Nanobody replacements against a DUF4440 domain-containing protein

Target, a DUF4440 domain-containing protein: MPTDDDLAIVTDCERALLTGAVRGDRLSAGLLLHEDFHEFGASGVVWDRESILQMMEDEAASGPVDIRAEQLVASGLAPGVVLVTYDSVTPSRRAHRSSVWVRSGGRWQVRHHQGTVVADEAVDGGPGAGAGTGSERTA

Starting nanobody, numbered sequentially rather than by an antibody scheme: QLQLVESGGGLVQAGGSLRLSCTASGSTVYMGWFRQGPGKEREFVAYIILFINGTYYADSVKGRFTISRDNAKNTLYLQMNSLKSEDTAVYYCAAIDVNNLSEWVWGKGTRVTVSS

The two are predicted to dock like this:
Amino acid sequence: MPTDDDLAIVTDCERALLTGAVRGDRLSAGLLLHEDFHEFGASGVVWDRESILQMMEDEAASGPVDIRAEQLVASGLAPGVVLVTYDSVTPSRRAHRSSVWVRSGGRWQVRHHQGTVVADEAVDGGPGAGAGTGSERTA
Amino acid sequence: QLQLVESGGGLVQAGGSLRLSCTASGSTVYMGWFRQGPGKEREFVAYIILFINGTYYADSVKGRFTISRDNAKNTLYLQMNSLKSEDTAVYYCAAIDVNNLSEWVWGKGTRVTVSS
Repeated sequence: MPTDDDLAIVTDCERALLTGAVRGDRLSAGLLLHEDFHEFGASGVVWDRESILQMMEDEAASGPVDIRAEQLVASGLAPGVVLVTYDSVTPSRRAHRSSVWVRSGGRWQVRHHQGTVVADEAVDGGPGAGAGTGSERTA
Repeated sequence: QLQLVESGGGLVQAGGSLRLSCTASGSTVYMGWFRQGPGKEREFVAYIILFINGTYYADSVKGRFTISRDNAKNTLYLQMNSLKSEDTAVYYCAAIDVNNLSEWVWGKGTRVTVSS
């Protein structure tokens, strides 16, 4: 089962993928993504490893990245498997997020990510959906 | 080609201390120490993920071992205190080269023997 250190590593890696420094650096971001990485983005766009790397690089080149993680929890599911759940918050929206991290080649890499936009528009009065955080930025 | 040069292994009494060193010939993104005891699988001991600037330890060594890096010398250290017989193993330096991210590079290993 994953140790407390495994959970700490995965937590730090997930948080790093939310920073502009890592998202804008294909080398660093690429180390954290499994070869078979797949994502259902909060916007409904489907990403693989190459397309998410390109999106994050383009995003960081366009301006500052401002993503917060709230209530982030990492938990062991099986030997070499950690689930991370949290809410991502940007100025325009909130999304529920889940990531499955696997131990591969002696390190932790994210294998799958899913975002789901929180559909409560009454709080801010703005558009409820569209712009995601980890998965959708070009629109 | 990234190369890792290790030193500092040896024979030490239980309760004693030892410091391992590993010098890298080029830029890395992960650096750490793994070990393999007799008849056992290679296991994680401690490592640094350089772009996160964080250090991580196996539960079995927490509080006794300290990993650190001298960036100017491109050298990784493992300070091993309060050594126990179960710490006996071949210790390997390992790193991921910025120029070849799909492969770990491993040192040749250095033997640590803890006598009781």

All structures and binding effects here were computed, not measured, and may be mistaken.

1. The first mutant was F51L+L101Y. Binder Phe51 had rested against Ser28, Leu31 and Leu32 of a target helix, while Leu101 touched target Leu27 and Leu31 and made a backbone hydrogen bond to Arg107. The mutant ranked lower than the starting design, which remained the parent sequence. It could not be placed reliably on the target. Either change in shape may have spoiled the fit against the helix.

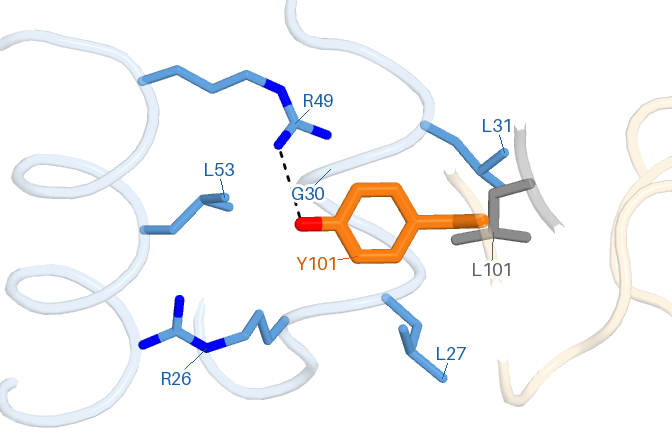
L101Y is shown with target Arg26, Leu27, Gly30, Leu31, Arg49 and Leu53, with the old side chain gray, the new one orange and target residues blue. The close-ups each come from a single predicted structure, whose polar contacts are dashed; only those that persist from model to model count as bonds in the text.

2. Y30S shortened binder Tyr30, which had lain against target Leu31 and Arg107. Predicted affinity was lower, and the replacement was dropped. No dependable binding arrangement emerged. Serine retains a hydroxyl but lacks the ring, which probably supplied the reach and surface to cover both target side chains.

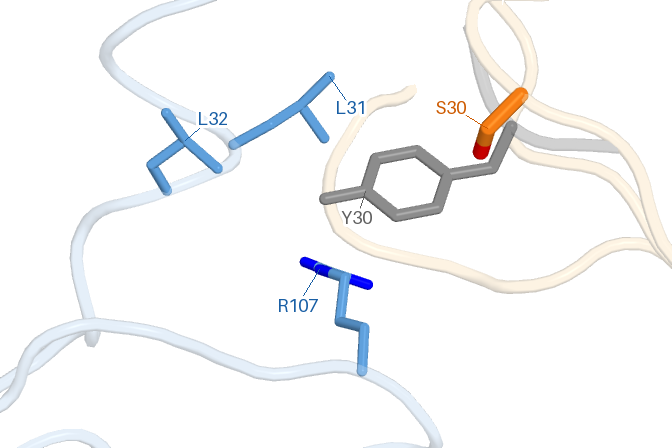
Y30S is overlaid on the parent's pose beside target Leu31, Leu32 and Arg107.

3. V98F enlarged binder Val98, a neighbour of target Leu27. This mutant was expected to be a weaker binder and was set aside. Its position on the target was uncertain. A rigid aromatic ring may have been hard to accommodate here, even beside a hydrophobic residue.

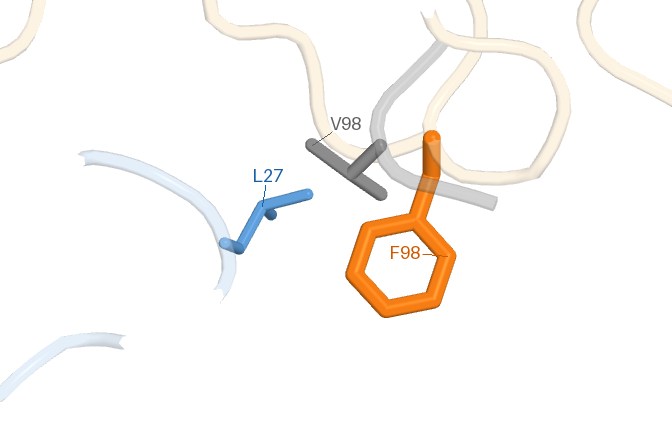
V98F is shown next to target Leu27.

4. Y56I replaced binder Tyr56, which had contacted target Ile9 and Asp12 and hydrogen-bonded to the latter. The modelled interface deteriorated, so Tyr56 stayed. The complex was too uncertain to assign new contacts. Isoleucine offers neither a flat ring nor a hydroxyl, and the mixed hydrophobic and acidic surface here may need both.

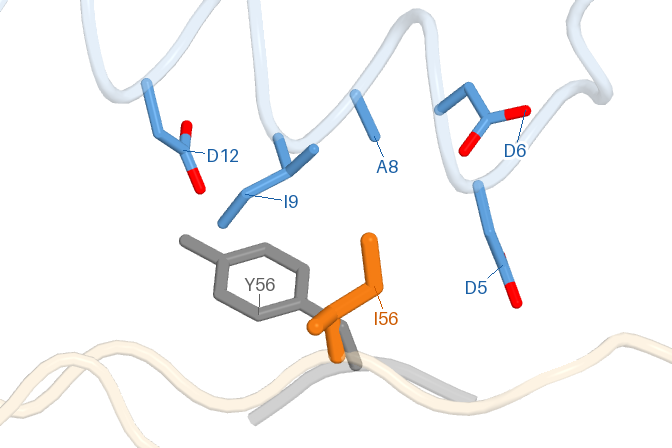
Y56I appears with target Asp5, Asp6, Ala8, Ile9 and Asp12.

5. V29A+N100E changed binder Val29, which had leaned on target Leu27 and Leu31, and Asn100, which had no consistent partner. Predicted affinity was much higher, and this became the parent sequence. Ala29 only grazed Leu31, and Glu100 found no lasting contact. Elsewhere, binder Ser102 gained a backbone hydrogen bond to target Arg107, while Leu101 lost its contacts with target Leu27 and Leu31. The loop carrying these binder residues may have settled differently, but the contacts did not explain so large a gain or show which replacement mattered.

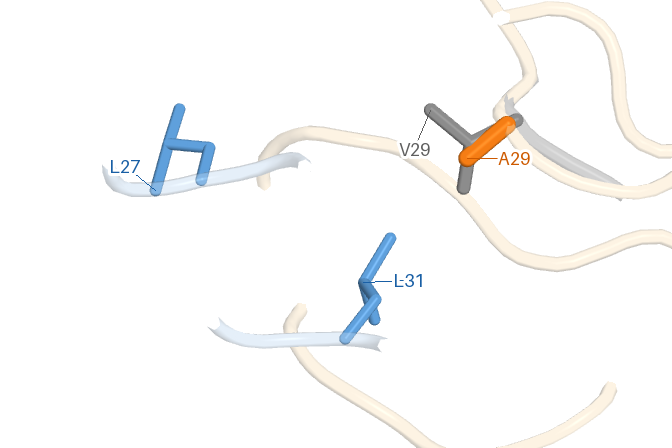
V29A is shown with target Leu27 and Leu31.

6. F51S+W104T exchanged two binder aromatics for small polar residues. In the new parent sequence, Phe51 touched target Ser28 and Leu32, and Trp104 hydrogen-bonded to the backbone of target Gly105. The mutant ranked far lower and was discarded. It gave no convincing complex. Serine probably left Leu32 uncovered and threonine may have been too short to reach Gly105, though the two effects were not separated.

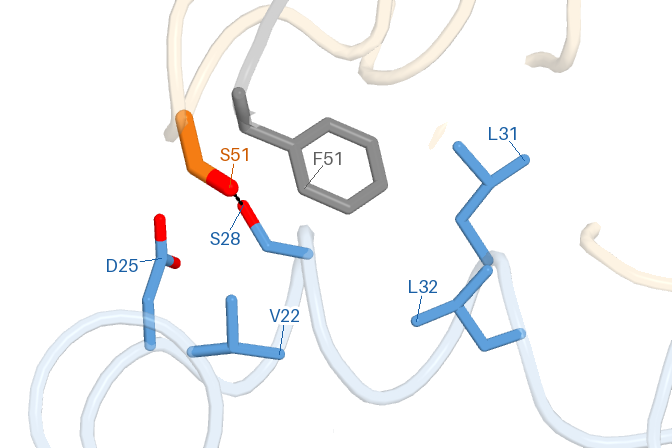
F51S is drawn among target Val22, Asp25, Ser28, Leu31 and Leu32.

7. F51Y+S102Q added a hydroxyl to the binder ring lying on target Ser28 and Leu32, and lengthened Ser102, which had the backbone hydrogen bond to target Arg107. A much weaker binder was predicted, leaving the parent sequence unchanged. No reliable contacts could be read. Burying a hydroxyl among hydrophobic residues may have been costly, although Gln102 could also have disturbed its loop.

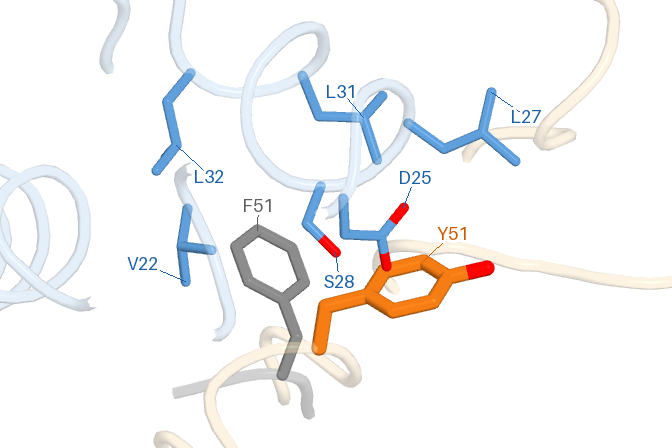
F51Y is shown with target Val22, Asp25, Leu27, Ser28, Leu31 and Leu32.

8. Y47F removed the hydroxyl from binder Tyr47, which had sat against target Ile9. The modelled interface deteriorated, and tyrosine was retained. Phe47 made no persistent contact, and binder Asp59 now lay close to target Asp5. Lost packing and repulsion between these two acids were plausible causes, suggesting that the hydroxyl had helped position this side of the nanobody.

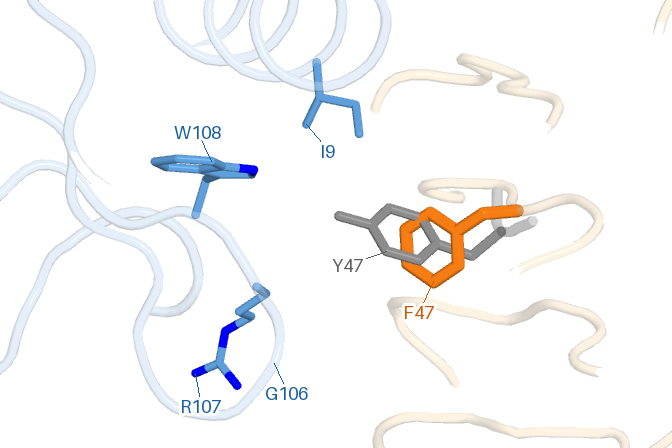
Y47F appears with target Ile9, Gly106, Arg107 and Trp108.

9. N53D placed a negative charge at binder Asn53, which had no regular contact with the target. Predicted affinity was essentially unchanged, and the replacement was not kept. Asp53 did not engage the target either, so a side chain of nearly the same shape probably altered little.

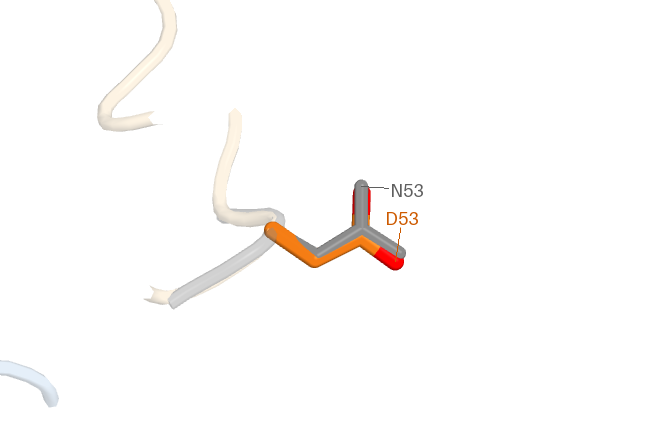
N53D is shown with no target residue near enough to draw.

10. V98K+L101P altered binder Val98, by then only brushing target Leu27, and Leu101, which no longer had a steady partner. The mutant ranked higher and became the parent sequence. Lys98 formed a salt bridge with target Asp25 and a hydrogen bond to Ser28, while Pro101 nestled against target Leu27 and Leu31. Unlike the phenylalanine tried earlier, flexible lysine could offer a charged tip to the polar residues beside the leucines. Proline may have stiffened the loop while restoring hydrophobic contact. The share due to each replacement was unresolved.

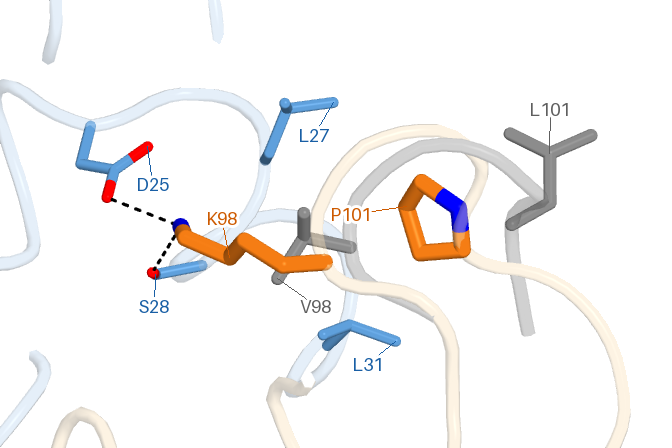
V98K+L101P is shown with target Asp25, Leu27, Ser28 and Leu31.

11. Y47N+N99D replaced binder Tyr47, still against target Ile9, and Asn99, which skimmed target Leu27. Predicted affinity was lower, and neither replacement was carried forward. Asn47 lost the Ile9 contact, whereas Asp99 kept the marginal touch on Leu27. Together with Y47F, this pointed to the missing tyrosine, although a cost from the added charge was not excluded.

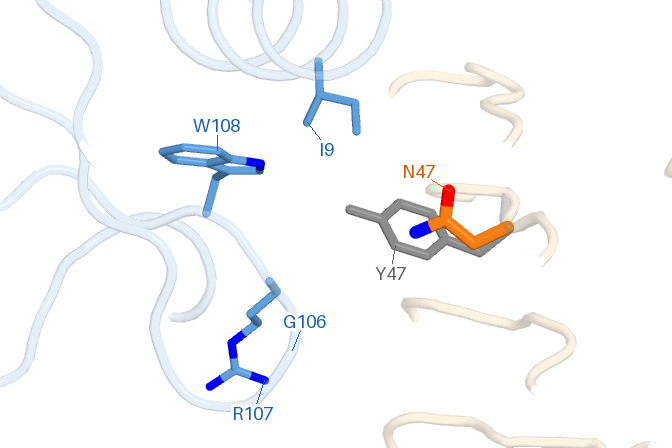
Y47N is drawn with target Ile9, Gly106, Arg107 and Trp108.

12. F51N+Y56A changed two binder rings. Phe51 had covered target Ser28, Leu31 and Leu32, and Tyr56 had lain along target Ala8, Ile9 and Asp12, hydrogen-bonding to the aspartate. The mutant was expected to be a far weaker binder and was rejected. Its placement was unreliable, probably because packing on two separate helical stretches was removed at once.

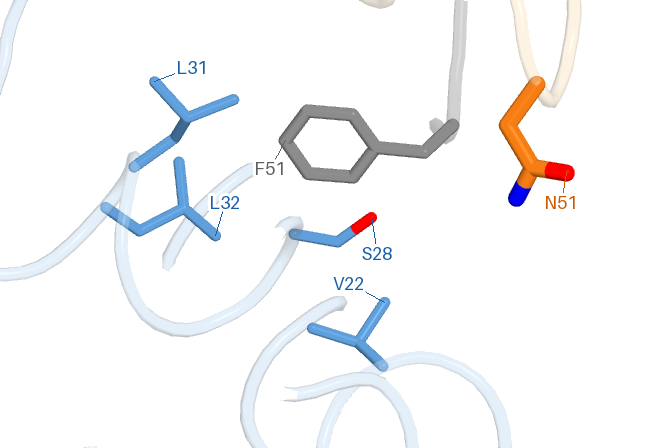
F51N is overlaid on the parent's pose near target Val22, Ser28, Leu31 and Leu32.

13. Y47F+F51Y swapped the identities of binder Tyr47, beside target Ile9, and Phe51, on target Ser28, Leu31 and Leu32. The modelled interface deteriorated sharply, and the parent sequence stood. No trustworthy arrangement was found. Y47F alone had cost less in an earlier parent, and both mutants containing Tyr51 fell steeply, suggesting that the patch around Leu32 tolerated a hydroxyl poorly.

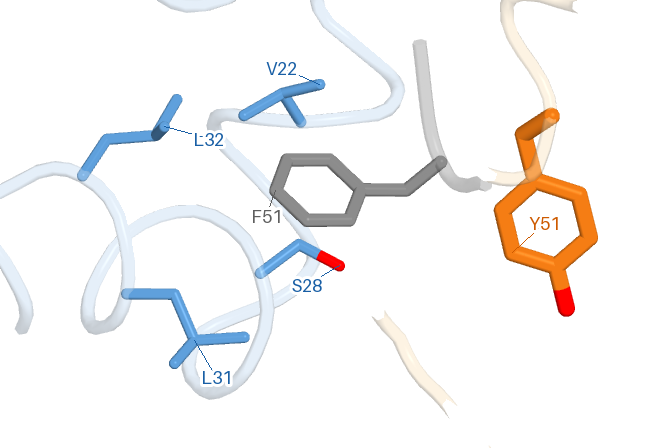
F51Y is superimposed on the parent's pose with target Val22, Ser28, Leu31 and Leu32.

14. N53G+K98E removed the side chain of binder Asn53, which had no stable target partner, and reversed the charge of Lys98, which had bonded to target Asp25 and Ser28. The mutant ranked about level with the parent sequence and was not adopted. Gly53 made no lasting contact, and Glu98 lost both polar interactions, only brushing target Leu27. Either those interactions mattered little or the two replacements offset each other.

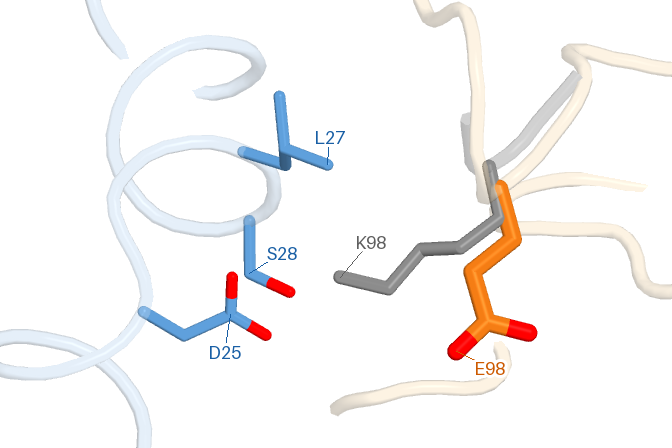
K98E appears with target Asp25, Leu27 and Ser28.

15. N53G alone changed the same unengaged binder asparagine, leaving Lys98 in place. Predicted affinity was higher, and the replacement was kept. Gly53 still had no consistent target partner, so contacts did not explain the gain. Glycine may have eased a backbone turn near binder Phe51 and Ile52 in a way that asparagine and aspartate could not. Comparison with the previous mutant implied that K98E had cancelled this benefit, plausibly through the lost salt bridge and hydrogen bond.

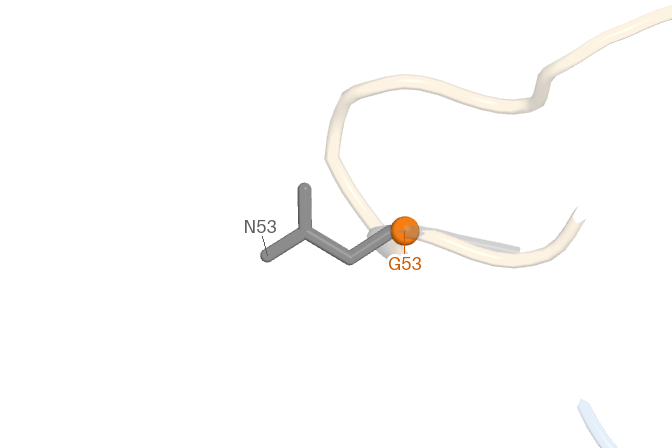
N53G is shown without target residues, none being close enough to draw.

The best design was mutant 15, carrying V29A+N53G+V98K+N100E+L101P. It ranked far higher than the starting nanobody, and its interface was predicted with confidence.

Final sequence: QLQLVESGGGLVQAGGSLRLSCTASGSTAYMGWFRQGPGKEREFVAYIILFIGGTYYADSVKGRFTISRDNAKNTLYLQMNSLKSEDTAVYYCAAIDKNEPSEWVWGKGTRVTVSS

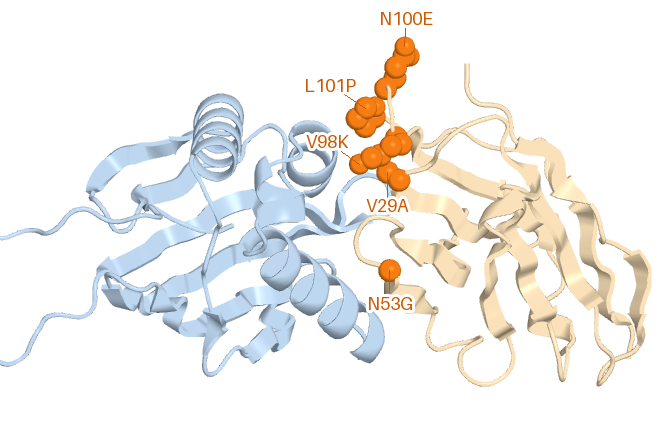
The final complex is shown with the target pale blue, the binder pale orange and the side chains that differ from the start as orange spheres.

The predictions favored a binder that covered the target's helical leucines with hydrophobic side chains. Binder Phe51 lay on Ser28, Leu31 and Leu32, Pro101 on Leu27 and Leu31, and Tyr30 and Ile96 spanned Leu31 and Arg107. Along the target's N-terminal helix, tyrosines were preferred at binder positions 47 and 56, both touching Ile9 and the latter hydrogen-bonding to Asp12. Binder Ile52 on target Asp12, Cys13 and Ala16, and the bonds from Tyr57 and Lys62 to target Asp5, were present in both the starting and final models, though these positions were never varied. Binder Trp104 supplied a hydrogen bond to the backbone of target Gly105.

Around this core, the predictions favored lysine at binder position 98, facing target Asp25 and Ser28, glycine at 53, and the pair Ala29 and Glu100. They argued against shrinking Tyr30 to serine, losing the ring and hydroxyl of Tyr56, removing the hydroxyl of Tyr47, or placing phenylalanine at 98. They also favored leaving Phe51 intact, since every mutant that altered it ranked lower, although each carried a second replacement.